The target is a DUF4440 domain-containing protein from a Rhodospirillaceae bacterium.

Target sequence: MSLAVDASGFPAYWSSLVNERKGEAVLDLYDPEATLLPTFSPNITVGRFALNAYFEGLLSRDSLCVTLHEETVTVVQPAESTAVVSGYYDFAYEDAGKLLTYPSRFTFALDLKRSAPILHHHSSQIPGALS

Starting binder sequence: NKERRLIEEMFEYLERLARGFSEEVREILEKLKEASDKSVEEFEKYYQELFDLVMKSSNKKRLEFLSVLGELRETYEEYVRKRRQ

Predicted complex (target, then binder):
């Protein structure tokens, strides 16, 4: 079954799965050889075992919420099914009753013909020098 | 405890991956496993030695190995933190 969203809608789709805690569905978006550079880990994450470990940790955070800044989504599409999608989103969660918010940037490299379309996902916190 | 069980699962996975790597990789992995239950300082030493050795490997599974090794270190740090409480 191919993905039902186009490249510009993909970040919103990804965000909705995370916000709904649909961990298996999130993992299913990543190609078996995909690389993830995750927001909350110094590690490059490769393979389903490591991806599962990362997302279980992420999704266990209290009140975790991804807020996509849809107006920032930019698509570069070198071929009909191949896209590089960039933008901004915020991660927020509660730690010891305090809401923590992490403004972040992302890139998805997608092959939209695949049911697991993510070939690469880079997610980085915006550097602290912005404060 | 939850973190210790996860650590053991990650070591089992790494041991399977290590079958495709050099004998030195397998030896350092065993030392890392032994250190994980007794010495933070030794764990960090063998972690770094193992990381550096696998990074130089031509094995096509090196990035997967390093990914699981990284998750192991994160889980180990949480395990140690909880034991100090």
């Amino acid at each position: 079954m191919s993905l039902a969203v186009d490249a510009s809608g993909f970040p919103a789709y990804w965000s909705s799965l995370v916000n709904e805690r649909k961990g298996e569905a999130v993992l299913d978006l990543y190609d078996p050889e995909a690389t993830l550079l995750p927001t909350f880990s110094p590690n490059i994450t490769v393979g389903r075992f490591a991806l599962n470990a990362y997302f279980e940790g992420l999704l266990s955070r209290d009140s975790l919420c991804v807020t996509l800044h849809e107006e920032t989504v930019t698509v570069v599409q070198p071929a009909e099914s191949t896209a590089v999608v960039s933008g901004y989103y915020d991660f927020a969660y509660e730690d010891a009753g305090k809401l923590l918010t992490y403004p972040s940037r992302f890139t998805f490299a997608l092959d939209l013909k695949r049911s697991a379309p993510i070939l690469h996902h880079h997610s980085s916190q915006i550097p602290g020098a912005l404060s | 405890n939850k973190e210790r069980r996860l650590i053991e699962e990650m070591f089992e996975y790494l041991e399977r991956l290590a079958r495709g790597f050099s004998e030195e990789v397998r030896e350092i992995l065993e030392k890392l496993k032994e250190a994980s239950d007794k010495s933070v300082e030794e764990f960090e030493k063998y972690y770094q030695e193992l990381f550096d050795l696998v990074m130089k490997s031509s094995n096509k599974k090196r990035l997967e190995f390093l990914s699981v090794l990284g998750e192991l270190r994160e889980t180990y740090e949480e395990y140690v933190r909880k034991r100090r409480q």

All structures and binding outcomes described here are computed, not measured.

## Variant 1: M10->S

Binder M10, in helix 1, rests against target F49. Introduced into this binder, M10->S is a predicted improvement for binding. Serine keeps the contact, while binder E9 gains one with target F49, binder R5 forms a salt bridge with target E56, and binder E71 hydrogen-bonds to target S41. The smaller side chain probably lets the helix settle closer. This variant becomes the parent, the design on which further replacements are made.

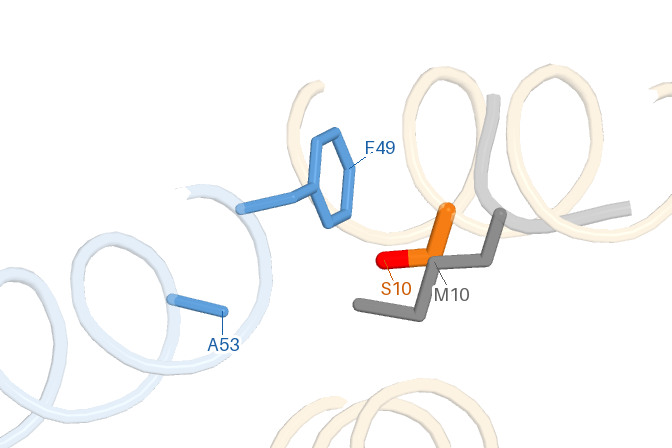
M10->S with target F49 and A53, showing the old side chain in gray, the new in orange and target residues in blue. Throughout, dashed lines are the polar contacts of just the one model drawn; the discussion ignores those that don't recur across predictions.

## Variant 2: E9->L

Binder E9, in helix 1, lies against target F49. The E9->L variant has weaker predicted binding than the parent. Leucine still meets the ring, but binder R5 loses its salt bridge to target E56. The glutamate, one helical turn from R5, may help orient that arginine.

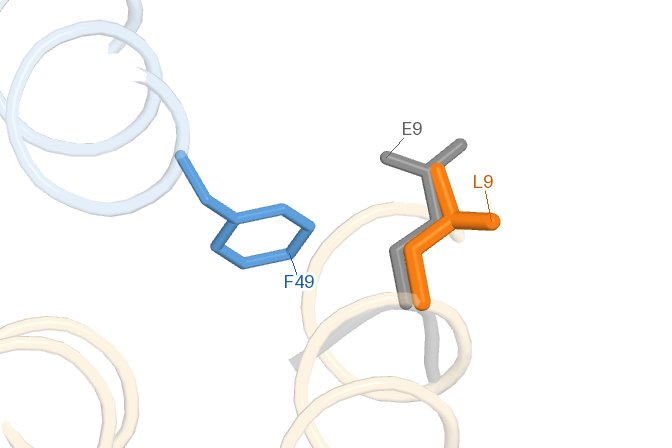
E9->L beside target F49.

## Variant 3: V40->P

Binder V40, in helix 3, has no stable target contact. Our model suggests that V40->P leaves recognition essentially unchanged, and the parent is kept. Proline also stays off the interface, which may explain the tolerance, although binder S67 loses its packing against target V46.

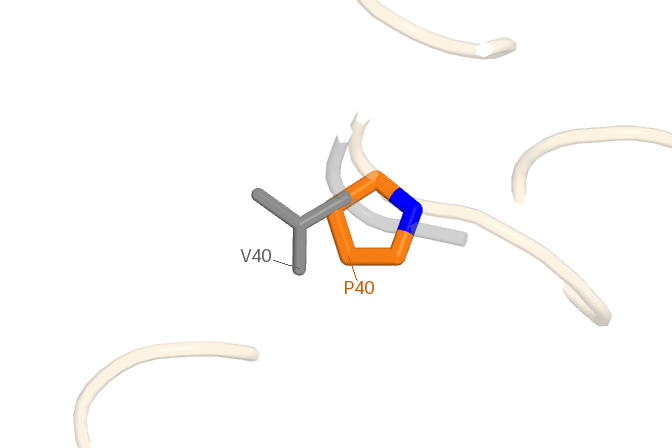
V40->P, with no target residue near enough to draw.

## Variant 4: E9->K

Binder E9 offers an acidic side chain next to target F49. E9->K is a predicted setback for binding. Lysine preserves that contact and binder E71 gains one with target A53, but the bridge from binder R5 to target E56 disappears. A neighboring positive charge may displace the arginine.

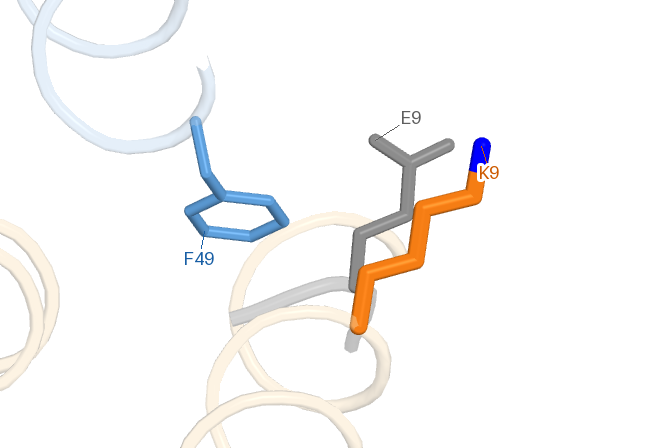
E9->K beside target F49.

## Variant 5: S67->N

Binder S67, in helix 4, hydrogen-bonds to the backbone of target I44 and V46 and nestles against T45 and V46 in that loop. Predicted binding of the S67->N variant is far weaker than the parent's. No reliable bound arrangement emerges, so new contacts are unknown. Asparagine may be too long for so close an approach.

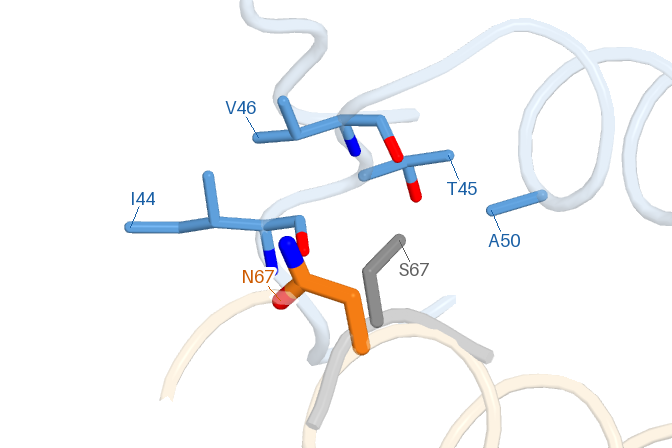
S67->N with target I44, T45, V46 and A50.

## Variant 6: Y47->S

Binder Y47, in helix 3, only grazes target N43. Our model suggests that Y47->S hinders recognition. Serine makes no lasting target contact, and binder E71 picks up target A53. These small differences do not readily explain the decline.

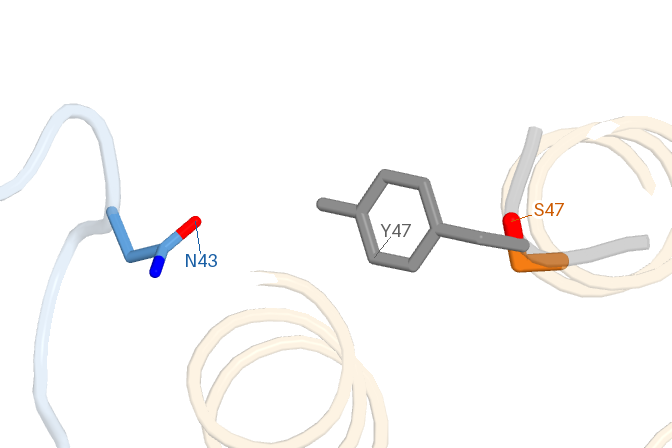
Y47->S near target N43.

## Variant 7: E9->T

The parent's E9 sits against target F49. Introducing E9->T sets predicted binding back. The short, branched threonine scarcely reaches the ring, and the links from binder R5 to target E56 and binder E71 to target N43 are lost. This again suggests that glutamate supports the neighboring salt bridge.

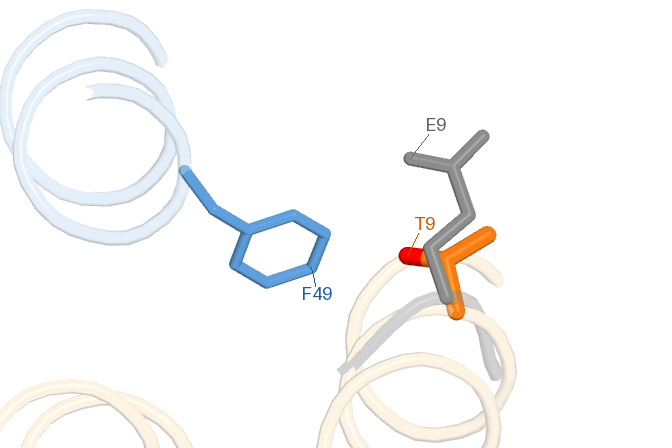
E9->T beside target F49.

## Variant 8: S10->D

Binder S10 contacts target F49. The S10->D variant is expected to bind more weakly than the parent. Aspartate only brushes the ring, and the contacts gained with M10->S vanish, although binder E74 now hydrogen-bonds to target S41 and N43 and binder E71 meets target A53. A larger, charged group probably fits poorly against the aromatic surface.

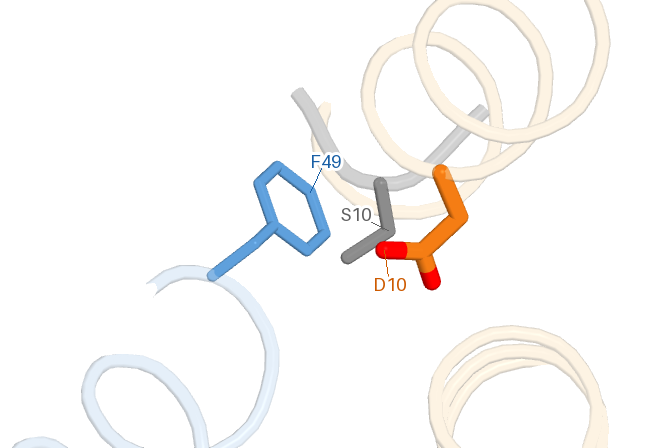
S10->D beside target F49.

## Variant 9: V68->A

Binder V68 presses on target F49 from helix 4. Our model suggests that V68->A greatly hinders recognition. Alanine makes only glancing contact with target F49 and A50. Binder E71 reaches target A53, but the contacts gained with M10->S are lost. Valine's nonpolar bulk likely helps seat the ring between helices 1 and 4.

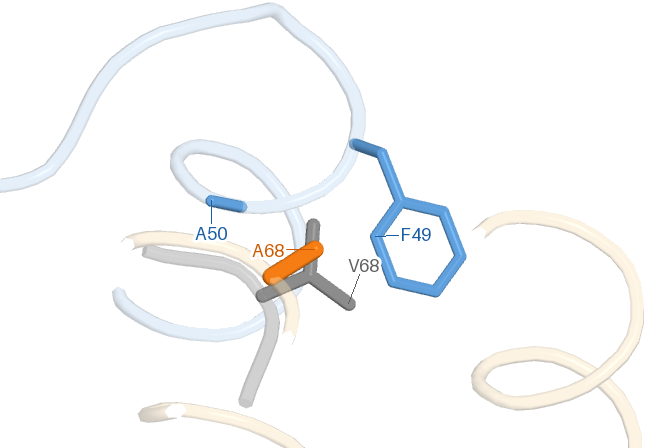
V68->A with target F49 and A50.

## Variant 10: L6->V

Binder L6, in helix 1, leans on target A53 and E56. L6->V is a computed setback for binding. Valine holds no consistent target contact, and the gains from M10->S again disappear. It appears too short to reach the target helix.

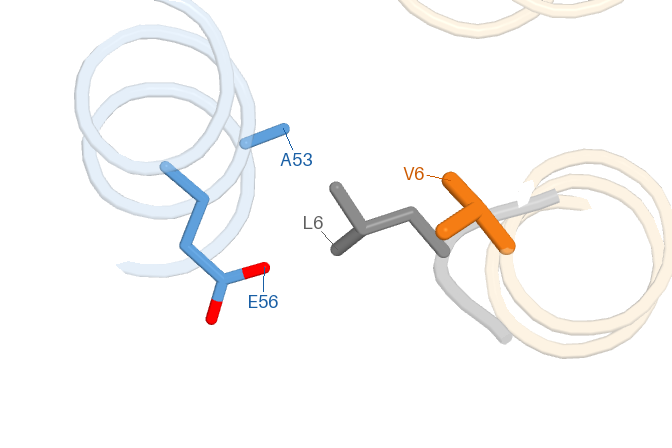
L6->V with target A53 and E56.

## Variant 11: Y13->M

Binder Y13, in helix 1, flanks target F49. Modelled binding of the Y13->M variant is weaker than the parent's. Methionine retains the contact, but binder R5 releases target E56, and binder E71 loses its hydrogen bonds to target S41 and N43. A rigid ring may position the binder better than a flexible chain.

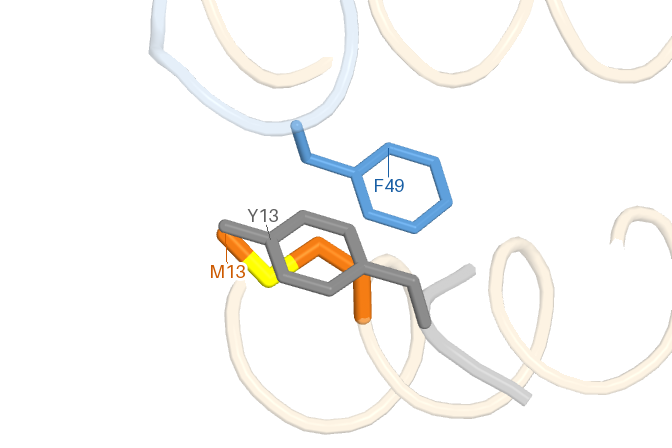
Y13->M beside target F49.

## Variant 12: G70->F

Binder G70, in helix 4, hydrogen-bonds through its backbone to target N43. Our model suggests that G70->F impairs recognition. Phenylalanine lies against target P42 and N43, and the binder shifts. Binder E64 and E71 gain contacts with target V46 and A53, while binder R5, S67 and E71 lose interactions with target E56, V46 and S41, respectively. The added bulk probably pushes the helix out of position.

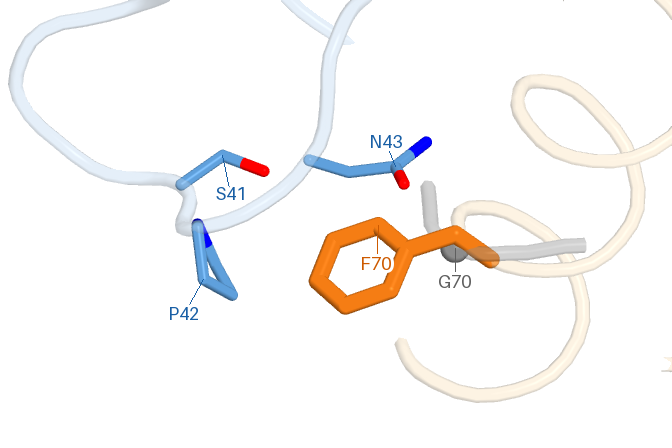
G70->F with target S41, P42 and N43.

## Variant 13: L63->R

Binder L63, in helix 4, makes no persistent target contact. Introduced into the parent, L63->R is a predicted improvement, and this variant becomes the new parent. Arginine lightly touches target T35, I44 and V46, while binder S67 loses its hydrogen bond to target I44 and its packing against target V46. The contacts do not clearly explain the gain, though a long polar side chain may suit the interface rim.

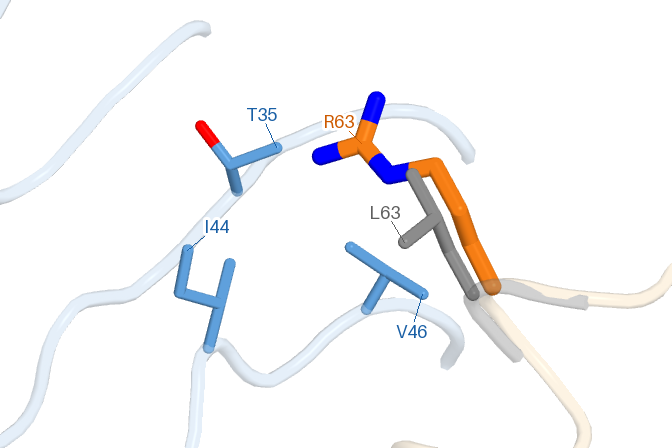
L63->R with target T35, I44 and V46.

## Variant 14: S67->D

In this parent, S67 hydrogen-bonds to the backbone of target V46. The S67->D variant has far weaker predicted binding. It cannot be placed on the target with confidence. Like asparagine, aspartate is probably too large here, and burying its charge would add a further cost.

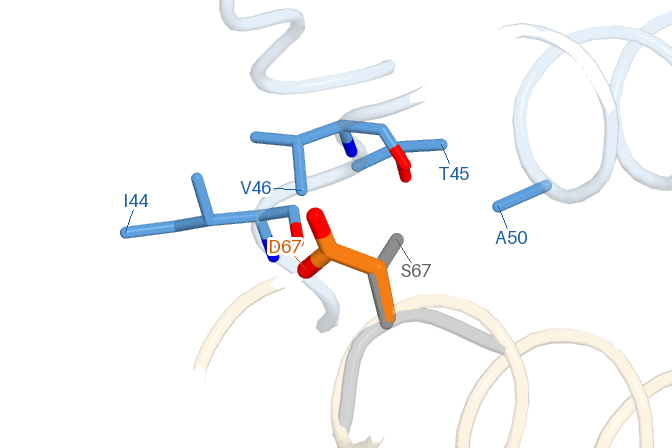
S67->D laid onto the parent's pose, with target I44, T45, V46 and A50.

## Variant 15: L6->F

Binder L6 now rests on target A53. Our model suggests that L6->F severely hinders recognition. Phenylalanine contacts target F49 and A53, and binder S67 recovers the interactions lost with L63->R. However, binder E9 leaves target F49, and binder E71 loses its hydrogen bonds to target S41 and N43. The ring may crowd a site that valine underfills.

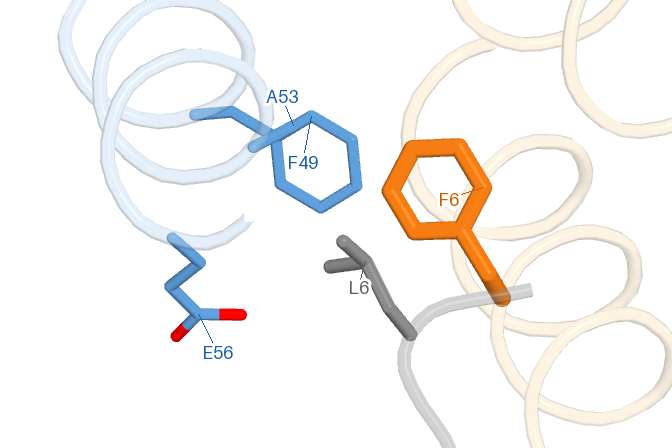
L6->F with target F49, A53 and E56.

## Variant 16: K2->R

Binder K2, at the start of helix 1, just reaches target S60. K2->R is a computed improvement for binding and is carried into the new parent. Arginine makes fuller contact with that serine, and binder S67 regains its packing against target V46. The longer side chain and broad guanidinium group may steady this end of the helix.

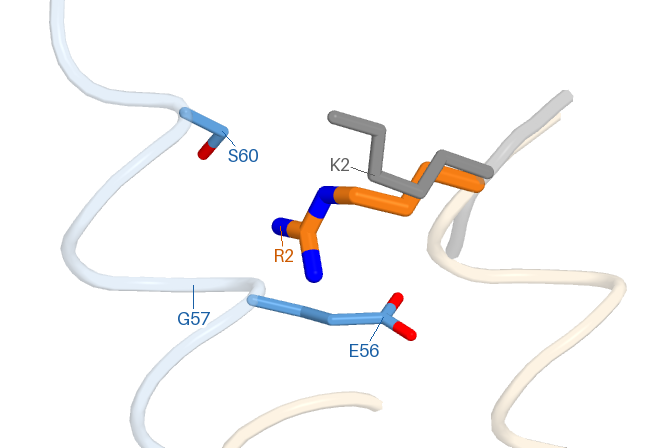
K2->R with target E56, G57 and S60.

## Variant 17: S10->N

Binder S10 still adjoins target F49. The S10->N variant is predicted to bind far more weakly than the parent. Asparagine only skims the ring, and binder R2, R5 and E71 lose their interactions with target S60, E56 and S41, respectively. Since methionine and aspartate also trail serine, small size seems to matter here.

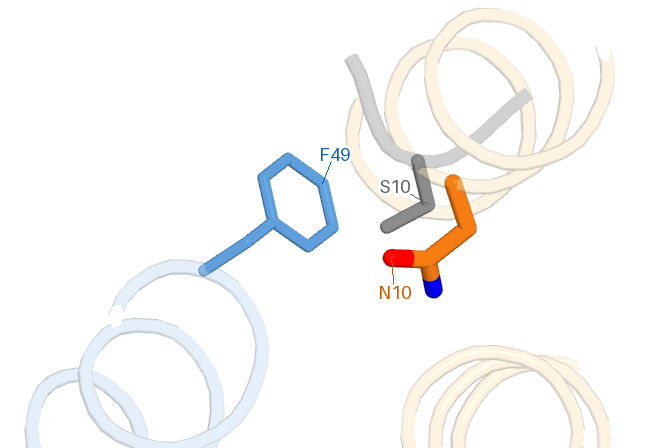
S10->N beside target F49.

## Variant 18: E71->D

Binder E71, in helix 4, hydrogen-bonds to target S41 and N43. Our model suggests that E71->D sharply impairs recognition. Aspartate keeps only the bond to N43, while binder R2 and S10 lose their packing against target S60 and F49. The charge is unchanged, so shorter reach is the likely cause.

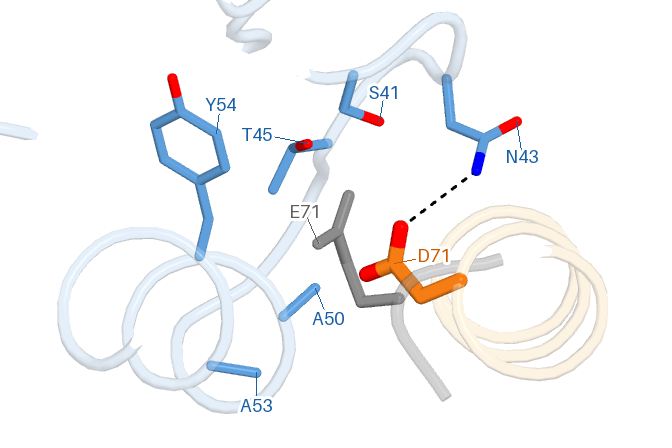
E71->D with target S41, N43, T45, A50, A53 and Y54.

## Variant 19: R84->A

Binder R84, near the end of helix 4, has no sustained target contact. R84->A is a neutral change for predicted binding and is not retained. Alanine does not engage the target either, consistent with a position outside the interface.

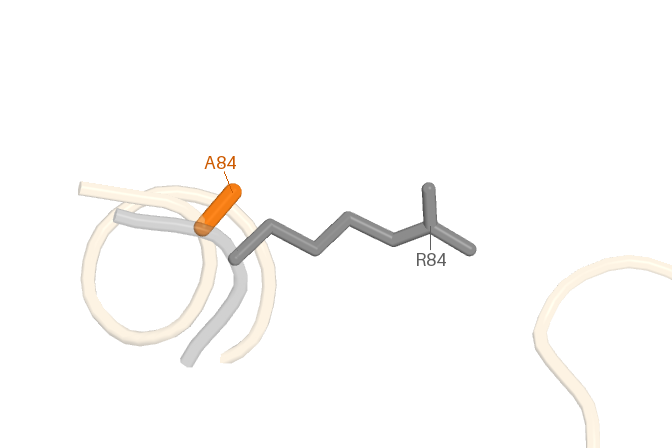
R84->A, with no target residue near enough to draw.

## Final design

The best design combines M10->S, L63->R and K2->R. Its predicted binding is far better than that of the starting binder, and its interface is modelled with confidence.

Final binder sequence: NRERRLIEESFEYLERLARGFSEEVREILEKLKEASDKSVEEFEKYYQELFDLVMKSSNKKRREFLSVLGELRETYEEYVRKRRQ

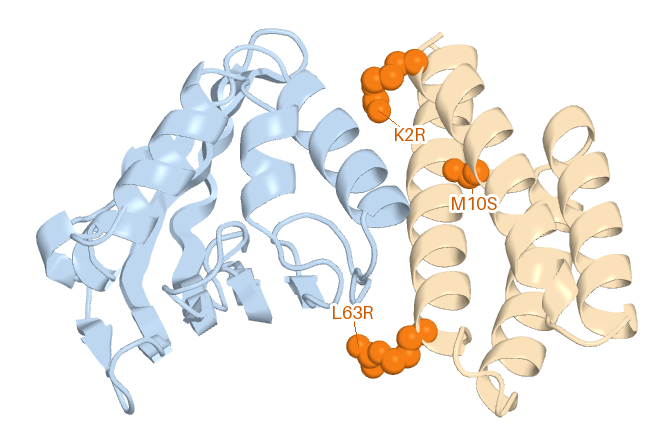
The final complex, with the target pale blue, the binder pale orange and side chains that differ from the start as orange spheres.

The predictions favor a binder that surrounds target F49 with glutamate at position 9, a small serine at 10, an aromatic tyrosine at 13 and a nonpolar valine at 68. Along the same target helix, they favor a mid-sized leucine at binder position 6 against A53, and arginines at binder positions 5 and 2 facing target E56 and S60.

At the target loop from S41 to V46, they favor a compact serine at binder position 67 to bond with the backbone, glycine at 70 for close approach, and glutamate at 71 to reach target S41 and N43. Arginine is preferred over leucine at binder position 63, on the rim.

The replacements to avoid are those that enlarge binder positions 10, 67 or 70, shorten 68 or 71, resize 6, or remove E9, Y13 or the peripheral Y47. Even when the local contact survives, predicted binding can fall as polar interactions elsewhere are lost.